# Shaping a nanobody against a Veillonella XdhC-CoxI protein

The surface covered by this nanobody belonged to an XdhC-CoxI domain-containing protein from Veillonella. At its center ran a helix with leucines set among charged side chains, flanked by strands and loops. All the structures and binding effects here were computed, not measured.

The target sequence: MKREFVRYLQGHERDTLAIATILQTQGSTPRKAGTTMVVHPDGSIFGTIGGGRAENEIRLSALDALKHKEAHRRITVDLNDDVAVKEGMVCGGNLDVWIETQNV

The starting nanobody: QVQLVESGGGMVQPGGSLRLSCAASGFTDSRSAMSWVRRAPGKGPEWVSDIFDDSGGTWYADSVKGRFTISRDNAKNTLYLQMNSLKPEDTALYYCARITFGYYRVTIHWGQGTQVTVSS

The two are predicted to dock like this:
């Protein structure tokens, strides 16, 4: 929700953090363009990108951006890896994600 | 021909300890993080802990904080998970994962997993 998200960010204006936003999706139905989460330097999050492996990969990429003081990055998360078959994960597709950092 | 090979799993009593290892090979120099991910019987995967390639950043799931410690030995290209005060709910197949951060693409490689069973 954009209103709850804006209120959260207003409470963290001086904090170092990253904001991840889905720009577009292919193949996966649980994730929608415009979905947003905040990633803190300690690895905790506010909001959700829909959970699962994609959320964790995006969280780690956001932490990498914070660590290297990158103002932003645009990444593709590819969910078509073959290892998912052993974990019972049947999700496939791609996510195009915008990551921006604050106070780095 | 990248490879991640986990070892160190086994059966242990509640309160016991185990150390998991993940030997990485075939990876070139790049920015990355490594993770331990577990899948308990009948449940989906749970990300347990992360460490960045310079060992500077670590993260732990709340369920394991204070009990598990992630570390890496760069000379041996090996990731470790020290698991103390083990509980029956820690029973799972534990996977090693390596996440590579390209400017435009995140990729992930998985190991085959090592079984940890905590029971009396």
């Amino acid at each position: 929700m954009k209103r709850e998200f804006v209120r959260y960010l207003q409470g963290h204006e001086r904090d170092t953090l990253a904001i991840a936003t889905i720009l577009q999706t292919q193949g996966s139905t649980p994730r929608k363009a415009g979905t947003t989460m905040v990633v803190h330097p300690d690895g905790s999050i506010f909001g959700t990108i829909g959970g699962g492996r994609a959320e964790n990969e995006i969280r780690l990429s956001a932490l990498d951006a914070l660590k290297h003081k990158e103002a932003h990055r645009r990444i593709t998360v590819d969910l078509n890896d073959d290892v998912a078959v052993k974990e019972g994960m049947v999700c496939g597709g791609n996510l195009d994600v915008w990551i921006e950092t604050q106070n780095v | 021909q990248v490879q991640l090979v986990e070892s160190g799993g086994g059966m242990v009593q509640p309160g016991g300890s185990l150390r998991l290892s993940c030997a990485a090979s075939g990876f070139t120099d790049s920015r990355s993080a490594m993770s331990w991910v577990r899948r308990a019987p009948g449940k989906g995967p749970e990300w347990v802990s992360d460490i960045f390639d310079d060992s500077g950043g670590t993260w732990y799931a709340d369920s394991v904080k204070g009990r598990f410690t992630i570390s890496r030995d760069n000379a041996k290209n090996t990731l470790y998970l020290q698991m103390n005060s083990l509980k029956p709910e820690d029973t799972a197949l534990y996977y090693c994962a390596r996440i590579t951060f390209g400017y435009y693409r995140v990729t992930i490689h998985w190991g085959q997993g090592t079984q940890v069973t905590v029971s009396s």

Residues are numbered sequentially along each chain, without an antibody scheme. Every mutation was in the binder, and each step was compared with the parent, the best design up to that point.

## 1. Arg105 to Thr

We began in CDR3, where Arg105 formed a salt bridge with the target's Asp78. For this binder, Arg105 to Thr was predicted to hinder binding severely. No reliable pose emerged, so the loss of that charge pair was only a plausible cause.

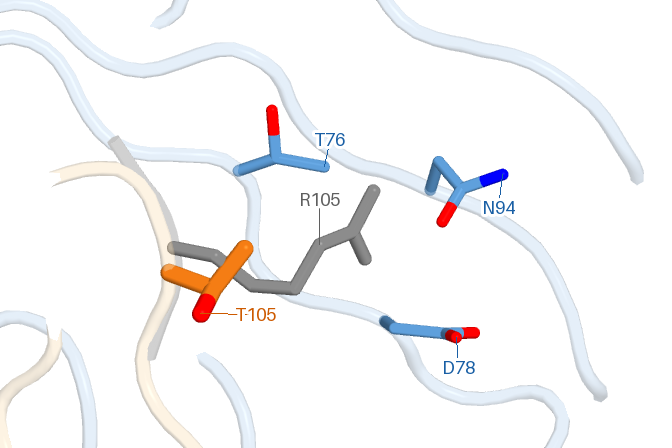
Arg105 to Thr, with the old side chain gray, the new one orange, and target Thr76, Asp78 and Asn94 blue. The close-ups each come from a single predicted structure, whose polar contacts are dashed; the description keeps to bonds found in a majority of the models.

## 2. Phe52 to Ile and Val106 to Ala

Phe52, in CDR2, lay against target Leu60, Leu63, Asp64 and Lys67. Val106, in CDR3, touched target Glu57 and Ile75 and paired backbones with Thr76. The predicted effect of Phe52 to Ile with Val106 to Ala was strongly detrimental. The complex could not be modelled with confidence. Both side chains shrank, perhaps costing packing, but neither could be blamed alone.

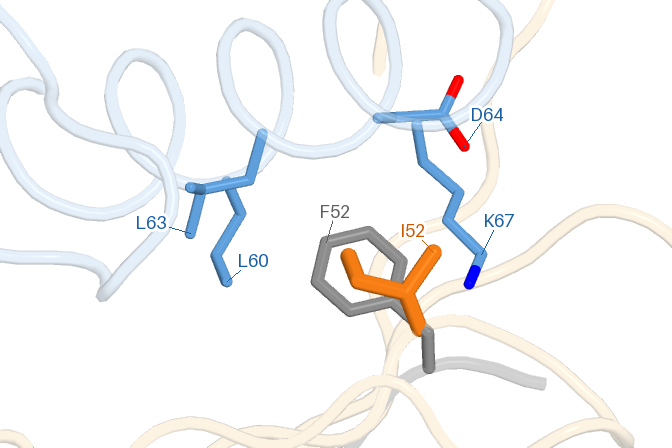
Phe52 to Ile beside target Leu60, Leu63, Asp64 and Lys67.

## 3. Arg31 to Tyr and Val106 to Ala

Arg31, in CDR1, formed salt bridges with target Asp64 and Glu70 and hydrogen-bonded to His68, while sitting near the target's positive Arg73. Val106 had the contacts just described. With Arg31 to Tyr and Val106 to Ala, the binder was predicted to fall far short of the parent. Its placement was too uncertain to show why.

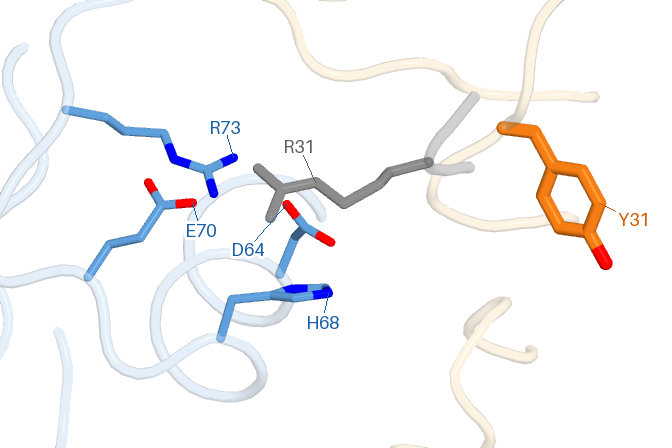
Arg31 to Tyr, overlaid on the parent's pose, with target Asp64, His68, Glu70 and Arg73.

## 4. Arg31 to Glu

Next came a charge reversal beside target Asp64 and Glu70. The modelled interaction of the Arg31 to Glu variant kept roughly the strength of the parent, which stayed in place. Glu31 retained only a hydrogen bond to target His68. Relief from repulsion by target Arg73 may have offset the lost salt bridges.

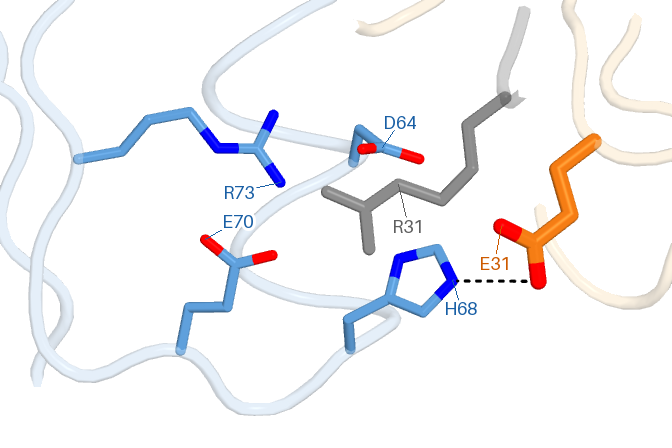
Arg31 to Glu near target Asp64, His68, Glu70 and Arg73.

## 5. Ile108 to Thr

Ile108, in CDR3, rested against target Glu57. With Ile108 to Thr, predicted affinity improved, and this variant became the parent. Thr108 hydrogen-bonded to Glu57, and the binder's Trp47 gained contact with target Gly52. A hydroxyl probably suited the neighboring carboxylate better than a hydrocarbon had.

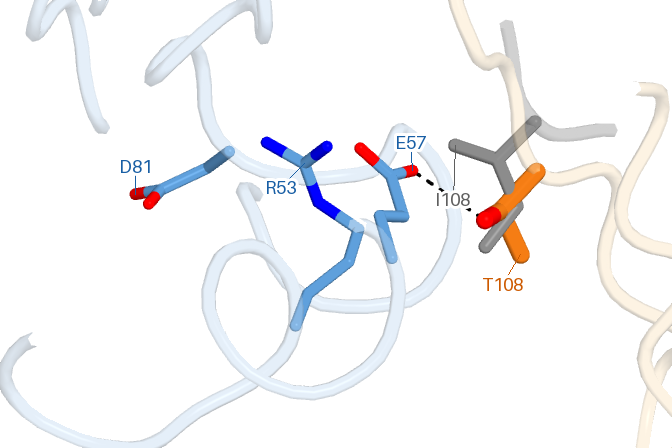
Ile108 to Thr with target Arg53, Glu57 and Asp81.

## 6. Arg31 to Tyr and Trp59 to Tyr

Arg31 still held its salt bridges, and Trp59, in CDR2, lay over target Gly43. Together, Arg31 to Tyr and Trp59 to Tyr were expected to hinder binding greatly. Tyr31 found no lasting partner, while Tyr59 touched target Asp42, Gly43 and Leu63. Either the lost charge pairs or the smaller ring could have contributed.

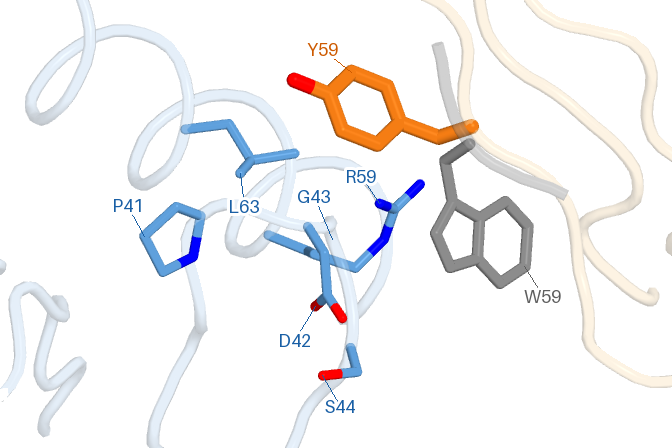
Trp59 to Tyr near target Asp42, Gly43, Arg59 and Leu63.

## 7. Phe52 to Tyr and Tyr104 to Ser

Phe52 covered the target helix, and Tyr104, in CDR3, shared a backbone hydrogen bond with target Thr76. The computed effect of Phe52 to Tyr with Tyr104 to Ser was about neutral, and neither was kept.

Ser104 preserved the backbone bond, which evidently needed no ring. Tyr52 kept target Leu63 and hydrogen-bonded to the backbone of Pro41. The binder's Ala33 and Asp53 picked up target Leu60 and Lys67, respectively, while its Trp110 left target Arg53. Gains and losses may have cancelled.

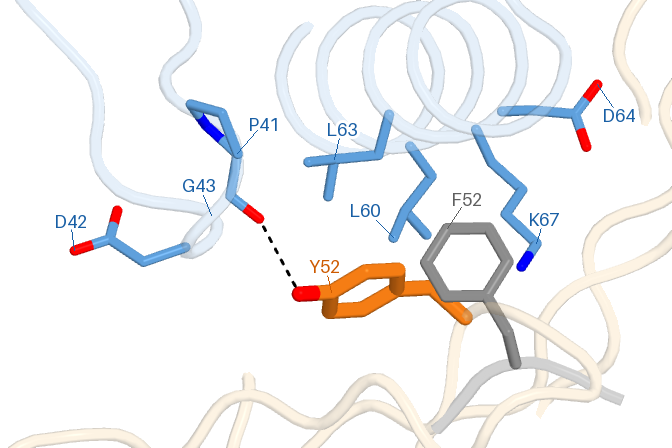
Phe52 to Tyr among target Pro41, Leu60, Leu63, Asp64 and Lys67.

## 8. Arg31 to Glu

The charge reversal returned, now alongside Thr108, with Arg31 still engaging target Asp64, His68 and Glu70. Carrying Arg31 to Glu, the binder was predicted to underperform the parent. Glu31 made no stable contact, and the binder's Phe52 lost target Lys67. Those losses, including the His68 bond preserved in step 4, may have tipped the balance.

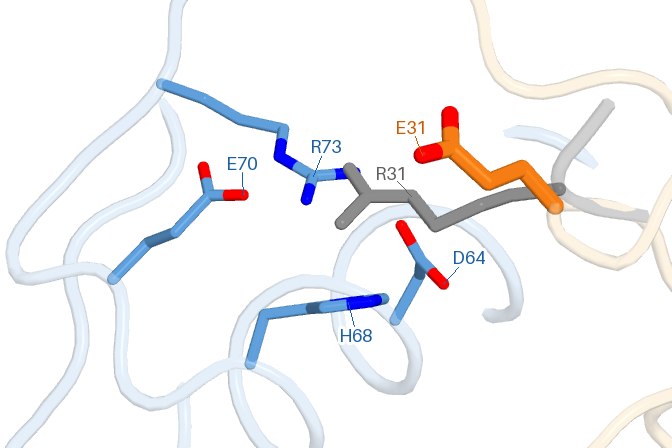
Arg31 to Glu beside target Asp64, His68, Glu70 and Arg73.

## 9. Ile99 to Tyr and Thr107 to Ser

In CDR3, Ile99 touched target Leu60, and Thr107 only grazed Glu57. With Ile99 to Tyr and Thr107 to Ser, the modelled interaction gained strength over the parent, and both were carried forward.

Tyr99 reached target Glu57 as well as Leu60, while Ser107 had no steady partner. The binder's Tyr103 also gained a hydrogen bond to target His72 and contact with Arg73. The loop may have settled more closely, though the credit could not be divided between the mutations.

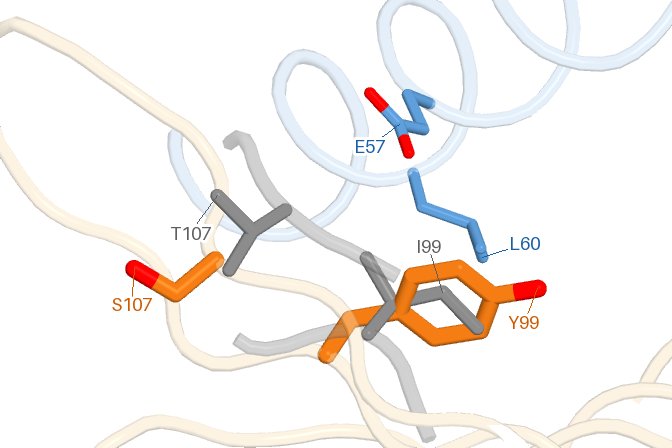
Ile99 to Tyr and Thr107 to Ser with target Glu57 and Leu60.

## 10. Arg31 to Lys and Tyr104 to Gly

Arg31 bridged to target Asp64 and Glu70, and Tyr104 paired with target Thr76. After Arg31 to Lys and Tyr104 to Gly, predicted affinity worsened sharply. Lys31 lost Asp64 but stayed near target Arg73. Gly104 kept the backbone bond, yet the neighboring Tyr103 lost target His72 and Arg73. Glycine may have loosened the loop, although its effect was not isolated.

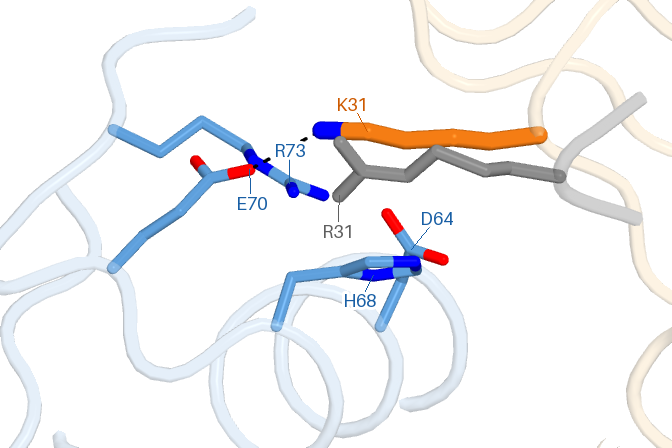
Arg31 to Lys near target Asp64, His68, Glu70 and Arg73.

## 11. Phe101 to Thr

Phe101, in CDR3, spread across target Leu60, Ser61 and Asp64. For this binder, Phe101 to Thr was computed to hinder binding severely. Thr101 hydrogen-bonded to Asp64 but reached neither of the others. Nearby contacts shifted too, and the binder's Tyr103 and Arg105 lost their partners. A new hydrogen bond apparently could not replace the ring's broad packing.

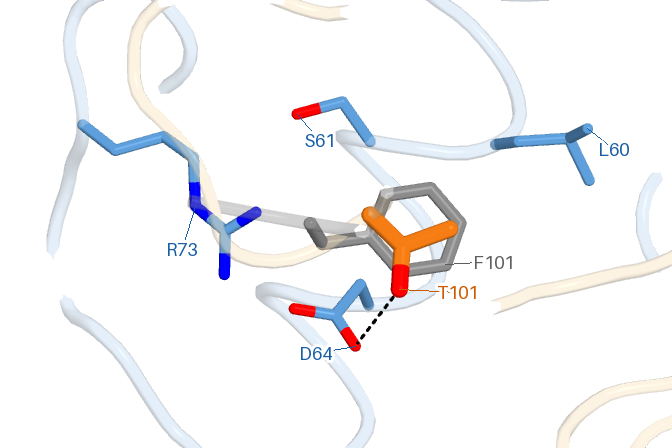
Phe101 to Thr with target Leu60, Ser61, Asp64 and Arg73.

## 12. Phe52 to Arg

Phe52 still rested on target Leu60, Leu63, Asp64 and Lys67. The predicted effect of Phe52 to Arg on binding was detrimental. Arg52 merely brushed target Pro41, Leu63 and Lys67. A flexible, positive side chain was probably a poor match for leucines bordered by a lysine.

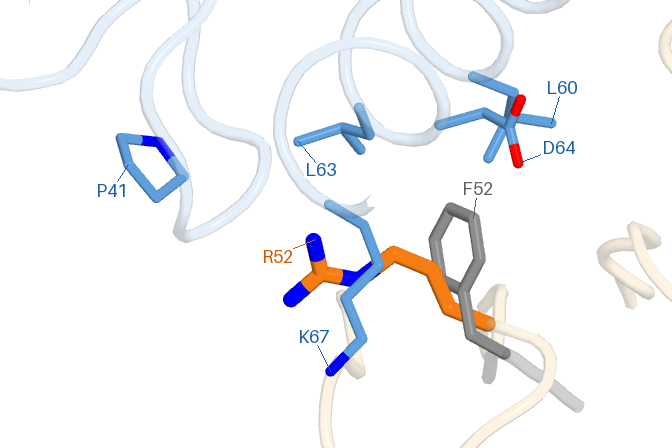
Phe52 to Arg among target Pro41, Leu60, Leu63, Asp64 and Lys67.

## 13. Trp59 to Tyr

In this parent, the binder's Trp59 touched the target's Gly43 and Arg59. With Trp59 to Tyr alone, the binder was predicted to underperform the parent by a wide margin. Tyr59 contacted target Asp42, Gly43 and Leu63 but left Arg59, and the binder's Trp47 lost target Gly52 and Arg53. The larger indole may have helped seat this whole side of the nanobody.

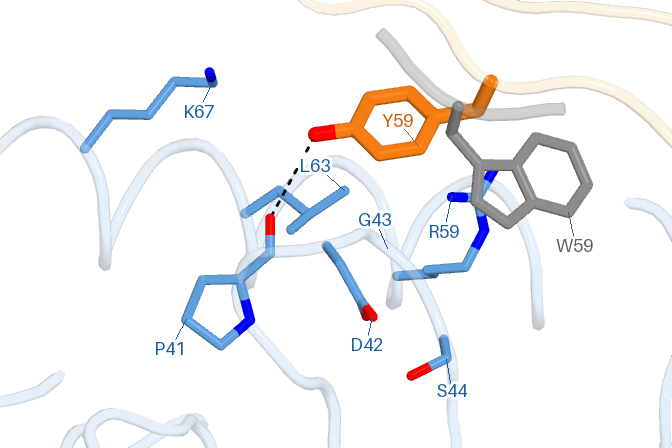
Trp59 to Tyr beside target Asp42, Gly43, Arg59 and Leu63.

## 14. Arg31 to Glu

Arg31 remained paired with target Asp64 and Glu70, close to Arg73, in a parent now carrying Tyr99 and Ser107. The modelled interaction of the Arg31 to Glu variant gained strength, and it became the parent.

Glu31 itself had no persistent contact, but the binder's Tyr103 gained packing and a backbone hydrogen bond with target Arg74. Removing the arginine may have let the altered CDR3 approach that strand. Such dependence on context would fit the neutral and unfavorable predictions in earlier parents.

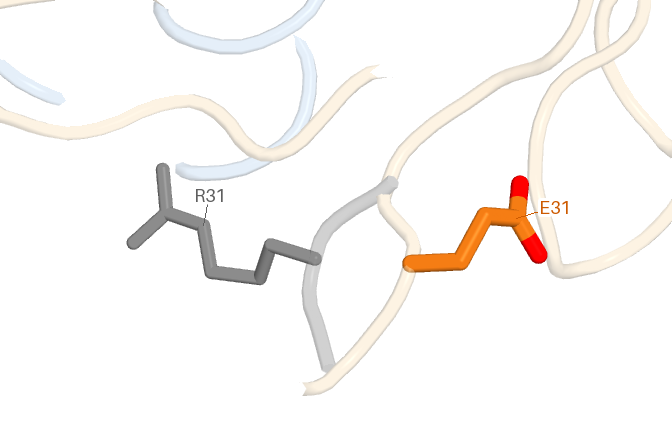
Arg31 to Glu, with the earlier binder overlaid on the new pose and no target residue near enough to draw.

## 15. Tyr99 to Leu and Phe101 to Ile

Tyr99 and Phe101 both touched target Leu60, with Phe101 extending to Ser61 and Asp64. With Tyr99 to Leu and Phe101 to Ile, predicted affinity worsened greatly. No dependable pose was found. Branched side chains may have covered the helix less well than rings, consistent with step 11.

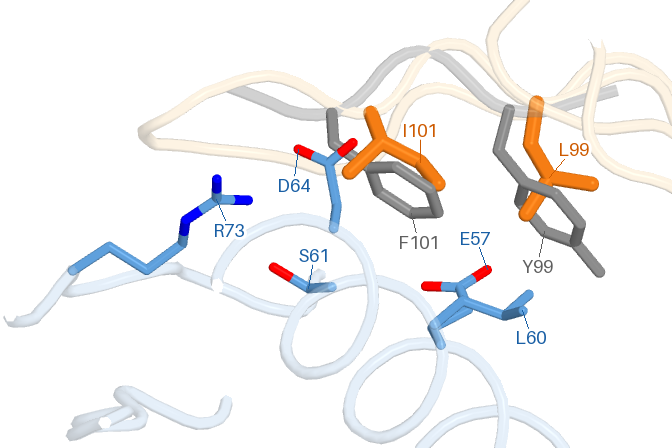
Tyr99 to Leu and Phe101 to Ile with target Glu57, Leu60, Ser61 and Asp64.

## 16. Tyr103 to Trp

Tyr103 lay along target His72, Arg73 and Arg74, hydrogen-bonding to the histidine and to the Arg74 backbone. For this binder, Tyr103 to Trp was predicted to hinder binding severely. Trp103 only skimmed that stretch. The bulkier ring, lacking a hydroxyl, probably could not reproduce tyrosine's fit.

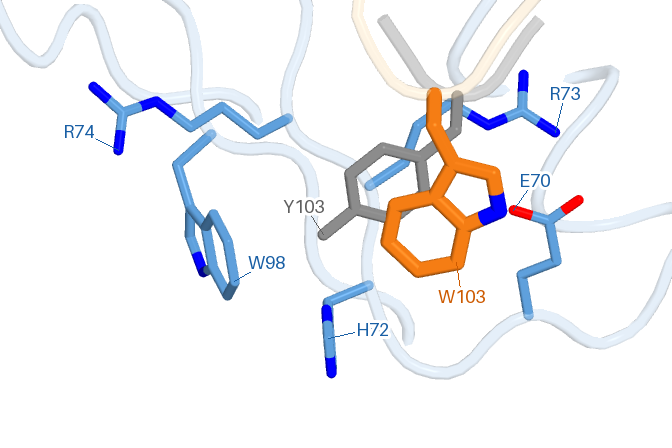
Tyr103 to Trp near target Glu70, His72, Arg73, Arg74 and Trp98.

## 17. Trp59 to Asp and Thr108 to Phe

Trp59 covered target Gly43 and Arg59, while Thr108 hydrogen-bonded to target Glu57. The computed effect of Trp59 to Asp with Thr108 to Phe was strongly detrimental. Without a trustworthy pose, the missing indole and the missing hydroxyl both remained possible causes.

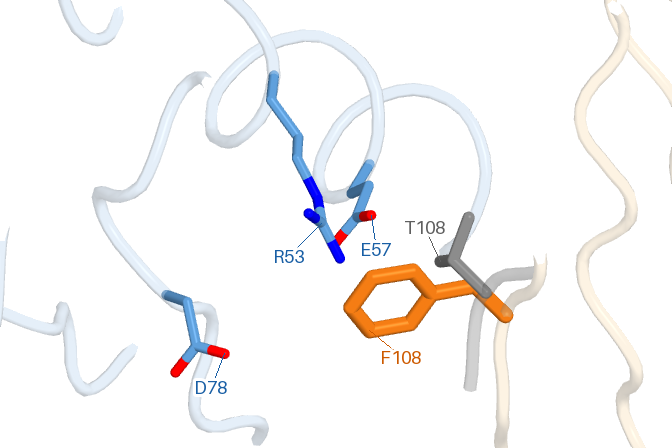
Thr108 to Phe, overlaid on the parent's pose, with target Arg53, Glu57 and Asp78.

## What the target wanted

The best design came from step 14 and was predicted to bind far better than the start. It combined Arg31 to Glu, Ile99 to Tyr, Thr107 to Ser and Ile108 to Thr.

Its sequence: QVQLVESGGGMVQPGGSLRLSCAASGFTDSESAMSWVRRAPGKGPEWVSDIFDDSGGTWYADSVKGRFTISRDNAKNTLYLQMNSLKPEDTALYYCARYTFGYYRVSTHWGQGTQVTVSS

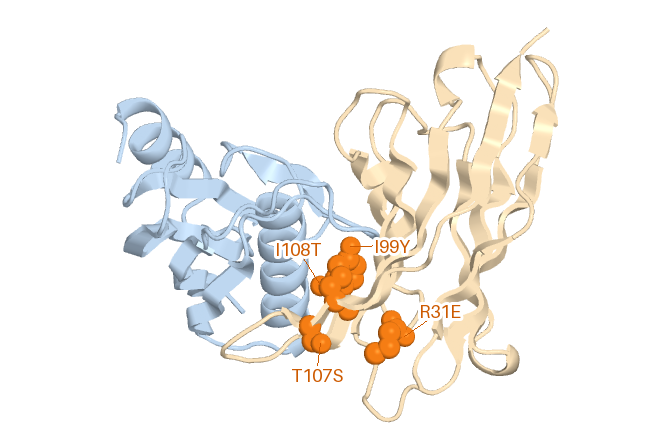
The final complex, with the target pale blue, the binder pale orange, and side chains differing from the start as orange spheres.

The predictions favored aromatic coverage of the target helix, with the binder's Phe52, Tyr99 and Phe101 around target Leu60, and its Trp59 over target Gly43 and Arg59. They also favored a small hydroxyl at binder position 108 facing target Glu57, and tyrosine at 103 along the neighboring strand. The binder's Asp50 paired with target Arg59, and its Asp53 and Asp54 with target Lys67, although these were never varied.

The predictions argued against shrinking binder residues 59 or 101, and against arginine at 52, tryptophan at 103 or threonine at 105. Glutamate at 31 was favored only once Tyr99 and Ser107 were present, so that position was best judged together with CDR3, and not by its salt bridges alone.